# Recognizing a mixed polar and nonpolar surface on an integron gene cassette protein

A surface that mixes aromatic and aliphatic side chains with charged ones poses a double problem: a partner must cover the nonpolar groups while leaving the charges either paired or in water. The target here, an integron gene cassette protein from Xanthomonadaceae, presents such a site across its strands, loops and a helical segment.

Target sequence: MAMEKLSAYEQRAIEAIAASDPQRDVILAQLATGKCASRDYTGVGLYTNLAVDPSAALLDEARWKIEDMPKGHAEHPELPDGAGLILWVKDGYISCLESYTYEGSWPQDESLFRLAT

Starting minibinder, 92 residues: GEVLEEYKNNPENREKLRQLILKQFRKHGLDPEEFISEEEIEEMLDAVYDRLKEEEYETLEQVRDAARMILMVFVSMKIRQVLEELRREAQQ

Predicted complex (target, then binder):
Amino acid sequence: MAMEKLSAYEQRAIEAIAASDPQRDVILAQLATGKCASRDYTGVGLYTNLAVDPSAALLDEARWKIEDMPKGHAEHPELPDGAGLILWVKDGYISCLESYTYEGSWPQDESLFRLAT
Amino acid sequence: GEVLEEYKNNPENREKLRQLILKQFRKHGLDPEEFISEEEIEEMLDAVYDRLKEEEYETLEQVRDAARMILMVFVSMKIRQVLEELRREAQQ
């Protein structure tokens, strides 16, 4: 299984999501060990599947109601309504960054995303 | 609050959220009529509005953004469950 580094966009996105979450320190500690296992581009979004060090501290999934899952928003000059972000967790580890547009196609130049916290 | 009530009293907002649900299913190649019932859609929308009551908002844009973000967690969870089930069935 080939593992890649997270992109600058993916790194910034997860950091922005973490900044407003009560379990921020655990998310960031896991992110520090994180690699990209795969990327699925949907045309209107991106799924970044994550692998983190299994020795990292675990997230307490019971602390989030489903509606309070770690999430965020990003702006991009090509996206009229920006993009939404969800950080999925499985078995206590961050497992997938889901990025999706509300309108328009997933942009090719991810360096132009501006992340809000 | 006052801003939230204004948002809730405009039926176009609920309809936009409904269309967002359907759009997400279609983006994943899923026919919404096959994979989510009208009752499930209404429950999802009700859950969004219930969650919105727990916060205070200064602008309608803030409510809209919050509503969409909350809804997308519910929608994405449902879609992930459906895709996982289809994957398991294909491997039997």
């Amino acid at each position: 299984m080939a593992m890649e580094k997270l992109s600058a966009y993916e790194q910034r996105a997860i950091e922005a999501i973490a900044a407003s979450d009560p379990q921020r320190d655990v998310i960031l500690a896991q992110l520090a060990t994180g690699k990209c296992a795969s990327r699925d581009y949907t045309g209107v979004g991106l799924y970044t599947n994550l692998a983190v060090d299994p020795s990292a501290a675990l997230l307490d999934e019971a602390r989030w109601k489903i509606e309070d899952m770690p999430k965020g928003h990003a702006e991009h000059p090509e996206l009229p309504d920006g993009a939404g972000l969800i950080l999925w967790v499985k078995d206590g580890y961050i497992s997938c960054l889901e990025s999706y547009t509300y309108e328009g196609s997933w942009p090719q130049d991810e360096s132009l995303f501006r992340l809000a916290t | 609050g006052e801003v939230l009530e204004e948002y809730k009293n405009n039926p176009e907002n609920r309809e936009k959220l409904r269309q967002l649900i359907l759009k997400q299913f279609r983006k994943h190649g899923l026919d919404p009529e096959e994979f989510i019932s009208e009752e499930e859609i209404e429950e999802m929308l009700d859950a969004v509005y219930d969650r919105l009551k727990e916060e205070e908002y200064e602008t309608l844009e803030q409510v809209r953004d919050a509503a969409r973000m909350i809804l997308m967690v519910f929608v994405s969870m449902k879609i992930r469950q459906v895709l996982e089930e289809l994957r398991r069935e294909a491997q039997q």

All structures and binding outcomes described here are computed rather than measured. Each variant makes one change to the binder's best version so far, the current lead.

## 1. p.Met69Tyr

Binder Met69, in helix 4, rests against target Lys71 and Gly72. For this binder, tyrosine is predicted to hinder binding greatly, so the starting design stays. The ring contacts target Met69, Lys71 and Ile86 and hydrogen-bonds to the target Met69 backbone, but binder Phe74 and Met77 lose contacts. Accommodating it probably disturbs its neighbors.

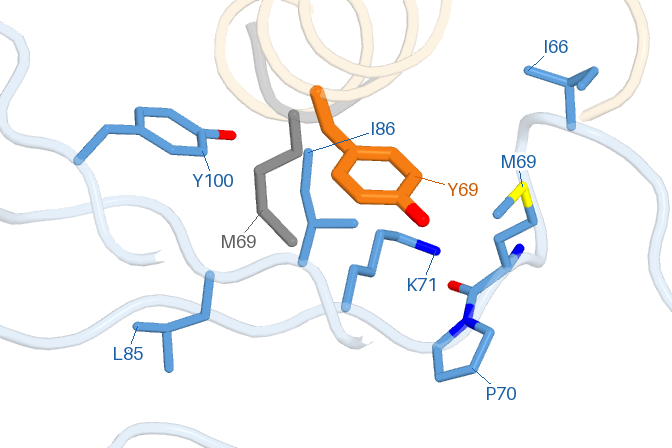
The p.Met69Tyr site, with the old side chain gray, the new one orange, and target residues including Met69, Lys71 and Ile86 blue. Dashes in these pictures mark polar contacts in a single prediction; the description keeps to bonds found in a majority of the models.

## 2. p.His28Tyr

Binder His28, in helix 2, hydrogen-bonds to target Tyr47. The variant is predicted to bind more strongly and becomes the current lead. Tyr28 gives up that bond and lies against target Thr42, suggesting that the larger ring usefully reaches this loop.

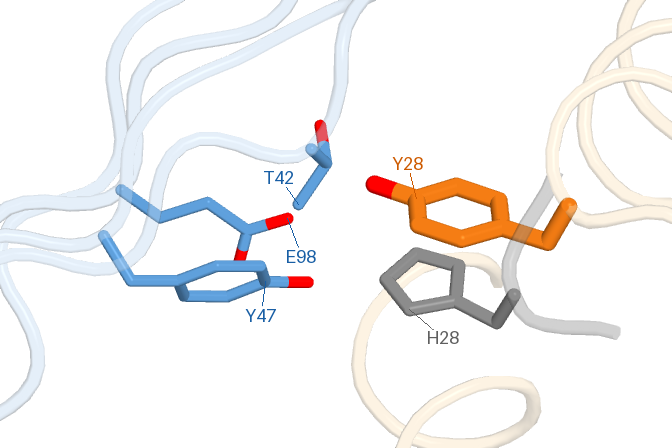
The p.His28Tyr site with target Thr42, Tyr47 and Glu98.

## 3. p.Phe74His

Binder Phe74, in helix 4, covers target Ile66 and Glu67. The computed effect is inconsequential, and the change is not kept. Histidine preserves both contacts and hydrogen-bonds to Glu67, a gain perhaps offset by the cost of removing water from a polar ring.

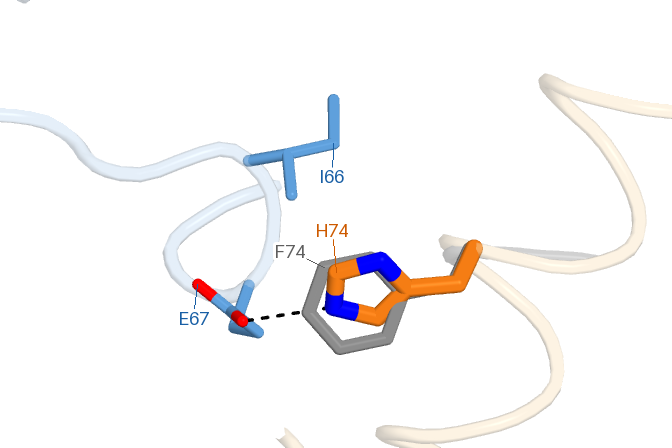
The p.Phe74His site with target Ile66 and Glu67.

## 4. p.Met72His

Binder Met72, in helix 4, lies against target Tyr100. Histidine is expected to hinder binding severely and is dropped. No reliable bound arrangement emerges, so contacts cannot explain the loss; a rigid, polar ring may substitute poorly for a flexible thioether.

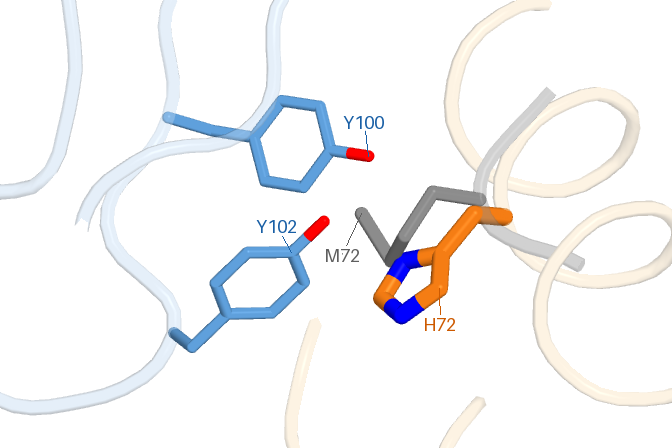
The p.Met72His site with target Tyr100 and Tyr102.

## 5. p.Met72Ile

Isoleucine now replaces the same methionine beside target Tyr100. This variant is predicted to bind far more weakly than the current lead, and Met72 stays. The binder's placement is again uncertain. Since isoleucine is also nonpolar, methionine's reach and flexibility probably matter.

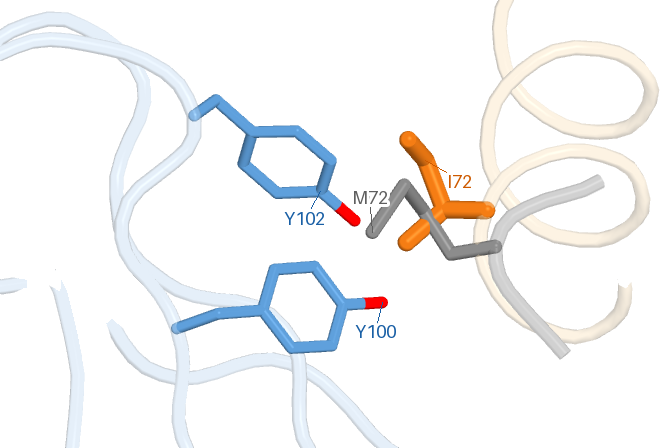
The p.Met72Ile site with target Tyr100 and Tyr102.

## 6. p.Ser76Ile

Binder Ser76, in helix 4, hydrogen-bonds to target Glu98. The modelled effect is strongly detrimental, so serine stays. Isoleucine touches target Trp88 and Glu98 but cannot supply that bond, and polar contacts elsewhere disappear. Covering a carboxylate while removing its partner is the likely cost.

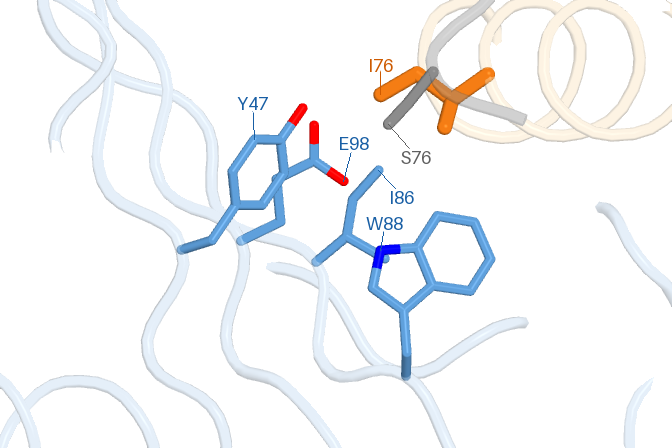
The p.Ser76Ile site with target Trp88 and Glu98.

## 7. p.Met69Tyr

Tyrosine again replaces binder Met69 beside target Lys71 and Gly72, now with binder Tyr28 present. It is predicted to hinder binding greatly and is discarded. The ring retains only the Lys71 contact, while binder Leu20 leaves target Tyr102, suggesting a disturbance that reaches helix 2.

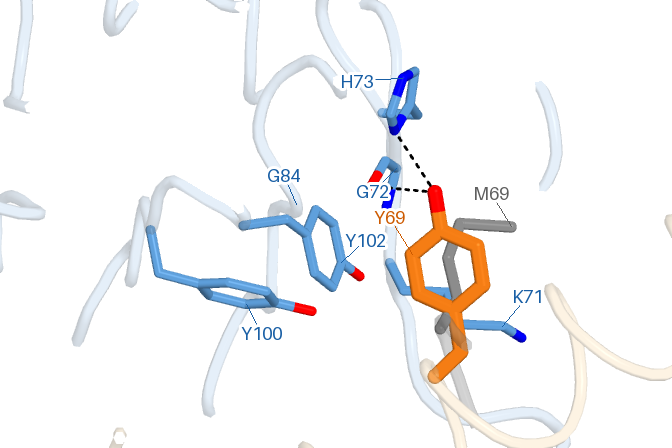
The p.Met69Tyr site with target Lys71, Gly72 and His73.

## 8. p.Met69Val

Valine shortens the binder side chain that meets target Lys71 and Gly72. Predicted binding is far weaker than for the current lead, which stands. The complex cannot be modelled with confidence. With tyrosine also disfavored, the position may need a long, slender chain.

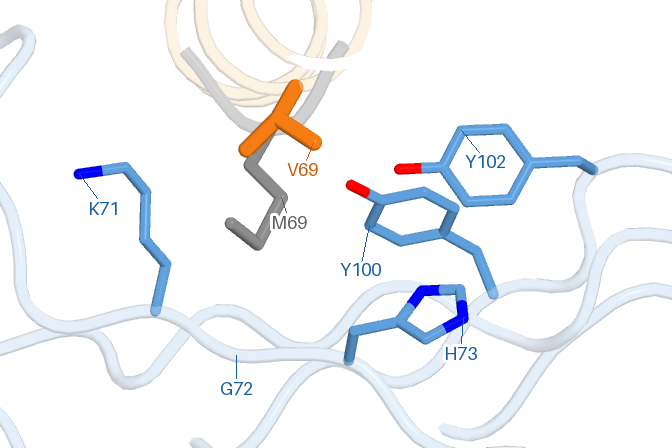
The p.Met69Val site with target Lys71, Gly72 and His73.

## 9. p.Ile70Ser

Binder Ile70, in helix 4, only grazes target Glu67 and Lys71. The computed effect is detrimental, and isoleucine stays. Serine grazes the same pair, so direct contacts do not explain the result. Its lower helix propensity could contribute.

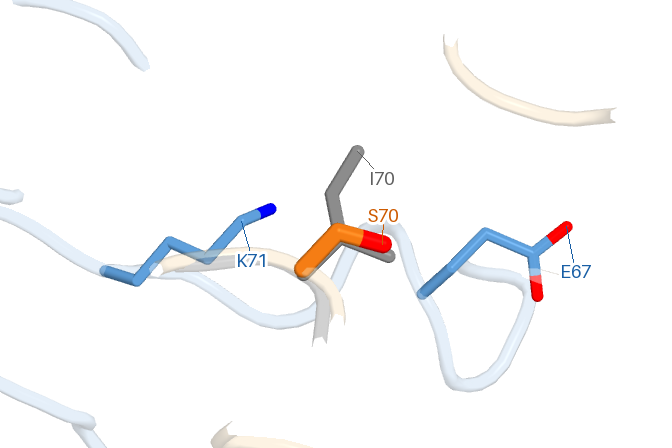
The p.Ile70Ser site with target Glu67 and Lys71.

## 10. p.Phe74Lys

Lysine replaces the binder ring that covers target Ile66 and Glu67. It is expected to hinder binding severely and is not kept. Lys74 forms a salt bridge with Glu67 but abandons Ile66, and binder Lys27 loses its hydrogen bonds to target Thr101. Given the tolerance for histidine, ring packing appears more valuable here than charge pairing.

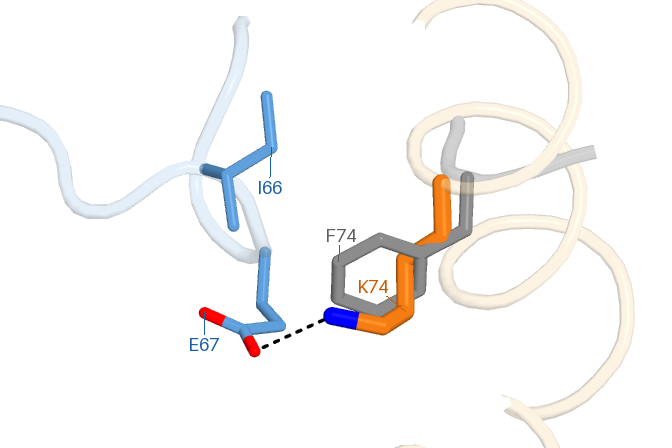
The p.Phe74Lys site with target Ile66 and Glu67.

## 11. p.Arg80His

In the current lead, Arg80 of helix 4 just brushes target Tyr47, Trp88 and Glu98. The variant is predicted to bind about as strongly, and arginine stays. Histidine makes no lasting target contact, suggesting that those light contacts contribute little.

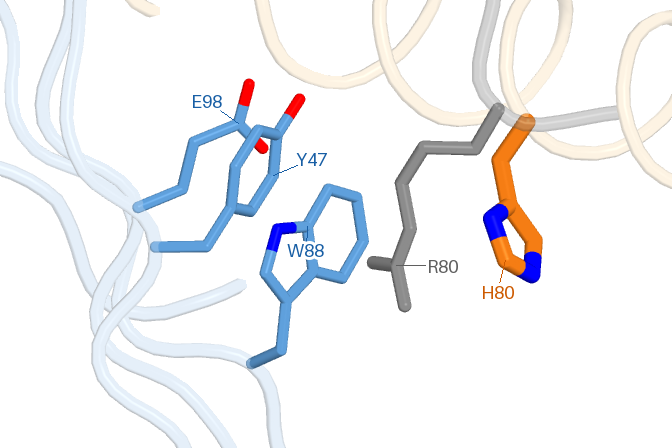
The p.Arg80His site with target Tyr47, Trp88 and Glu98.

## 12. p.Met69Trp

Tryptophan places an indole where binder Met69 meets target Lys71 and Gly72. The modelled effect is strongly detrimental, and methionine stays. Trp69 hydrogen-bonds to the backbone of target Ile66 and Glu67 and contacts Glu67, Lys71 and Ile86. However, the binder shifts, losing contacts with target Asp68, Thr101 and Tyr102. The ring's bulk probably forces that movement.

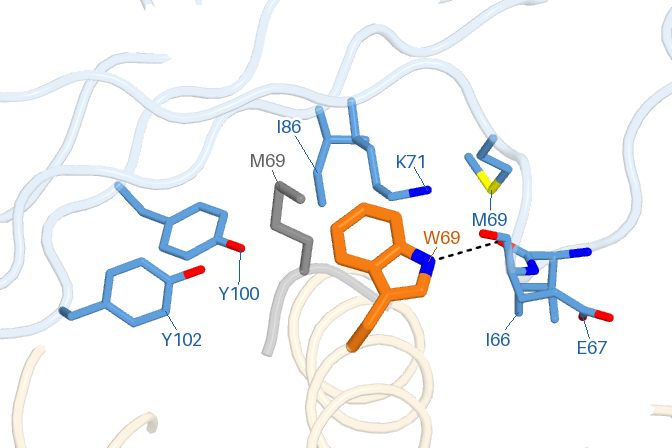
The p.Met69Trp site with target Ile66, Glu67, Lys71 and Ile86.

## 13. p.Lys27Arg

Binder Lys27, in helix 2, touches target Val44 and hydrogen-bonds to the backbone and side chain of target Thr101. Arginine is predicted to help binding and joins Tyr28 in the current lead. It keeps the Val44 contact and Thr101 side-chain bond, lies against target Glu103, and bonds to the backbone of target Gly104 in place of Thr101. Its broad guanidinium group probably spans this loop better.

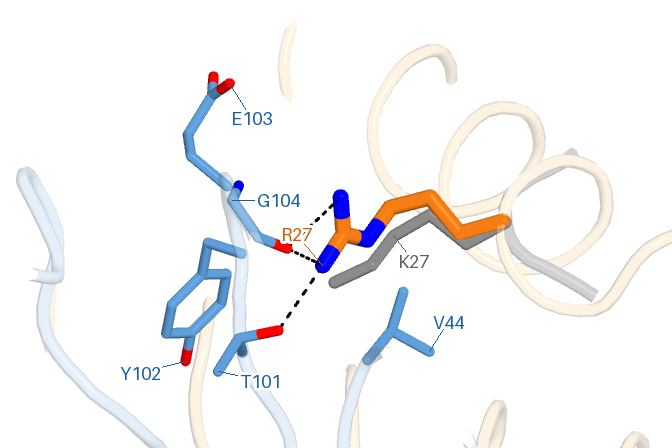
The p.Lys27Arg site with target Val44, Thr101, Glu103 and Gly104.

## 14. p.Arg51Lys

Binder Arg51, in helix 3, touches target Glu67 and forms a salt bridge with target Asp68. Predicted binding roughly matches the current lead, which is retained. Lysine reproduces both interactions, so either long cation seems sufficient.

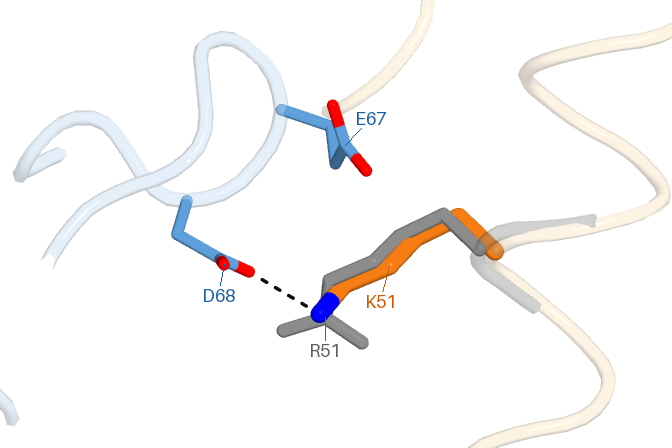
The p.Arg51Lys site with target Glu67 and Asp68.

## 15. p.Ala66Val

Binder Ala66, in helix 4, has no persistent target contact. The computed effect of valine is inconsequential, and alanine stays. Valine also remains clear of the target, which probably explains the indifference.

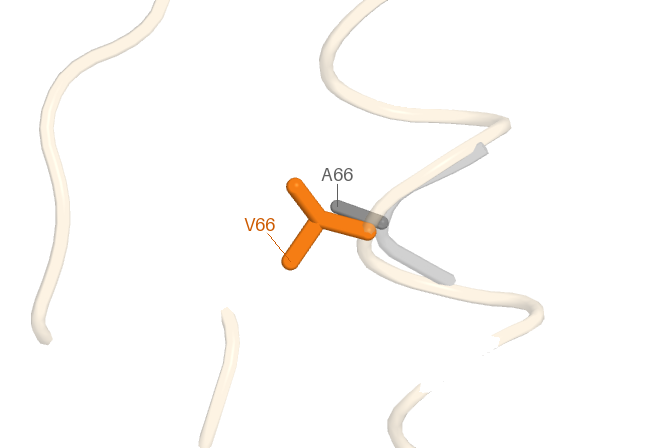
The p.Ala66Val site, with no target residue near enough to draw.

## 16. p.Val73Asp

Binder Val73, in helix 4, sits among target Ile66, Lys71, Ile86 and Trp88. Aspartate is predicted to hinder binding greatly and is dropped. No dependable bound structure results, but burying a carboxylate in these largely nonpolar surroundings is likely costly.

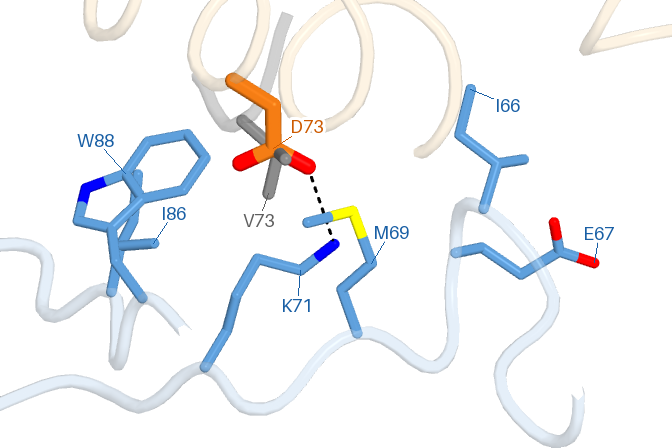
The p.Val73Asp site with target Ile66, Lys71, Ile86 and Trp88.

## 17. p.Val73Ile

Isoleucine adds one carbon to the same valine among target Ile66, Lys71, Ile86 and Trp88. The variant is predicted to bind far more weakly, so valine stays. Ile73 keeps the first two contacts and reaches target Met69, but loses Ile86 and Trp88. Contacts along binder helix 3 also rearrange, suggesting too little room for the extra carbon.

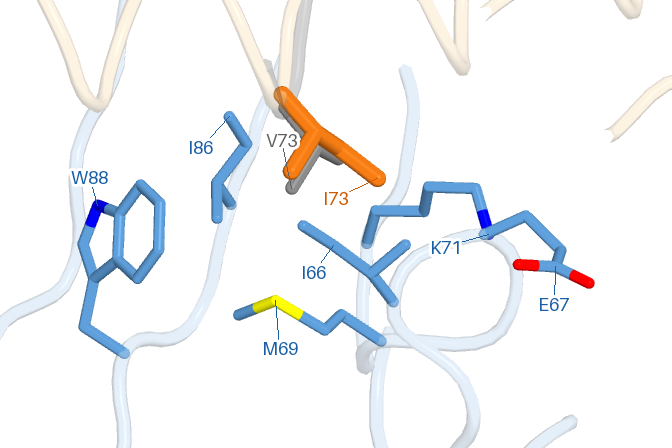
The p.Val73Ile site with target Ile66, Met69, Lys71, Ile86 and Trp88.

## What this target asks of a binder

The best design overall is p.Lys27Arg/p.His28Tyr, predicted to bind far better than the start, with a confidently modelled interface.

Final sequence: GEVLEEYKNNPENREKLRQLILKQFRRYGLDPEEFISEEEIEEMLDAVYDRLKEEEYETLEQVRDAARMILMVFVSMKIRQVLEELRREAQQ

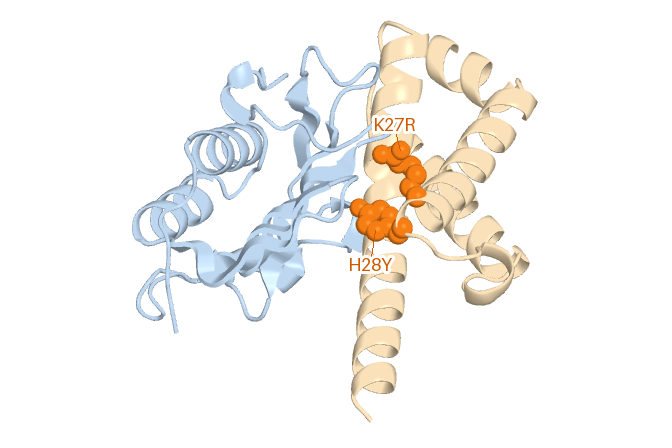
The final complex, with the target pale blue, the binder pale orange, and the p.Lys27Arg/p.His28Tyr side chains as orange spheres.

The predictions favor a closely fitted helix 4: flexible methionines at binder positions 69 and 72, a small nonpolar valine at 73, and a hydrogen-bonding serine at 76 facing target Glu98. Position 74 accepts either phenylalanine or histidine over target Ile66, and position 70 prefers isoleucine to serine.

Both predicted gains come from helix 2, where Arg27 bonds to target Thr101 and Gly104, and Tyr28 covers target Thr42 and Val44 in the final complex. Arginine or lysine serves at binder position 51 opposite target Asp68, while binder positions 66 and 80 each tolerate the one change tried.

The predictions disfavor bulky rings at binder position 69, β-branched replacements for either methionine, histidine at 72, charge or extra volume at 73, lysine at 74 and isoleucine at 76. In these models, a new hydrogen bond or salt bridge is worth little when the surrounding fit is lost.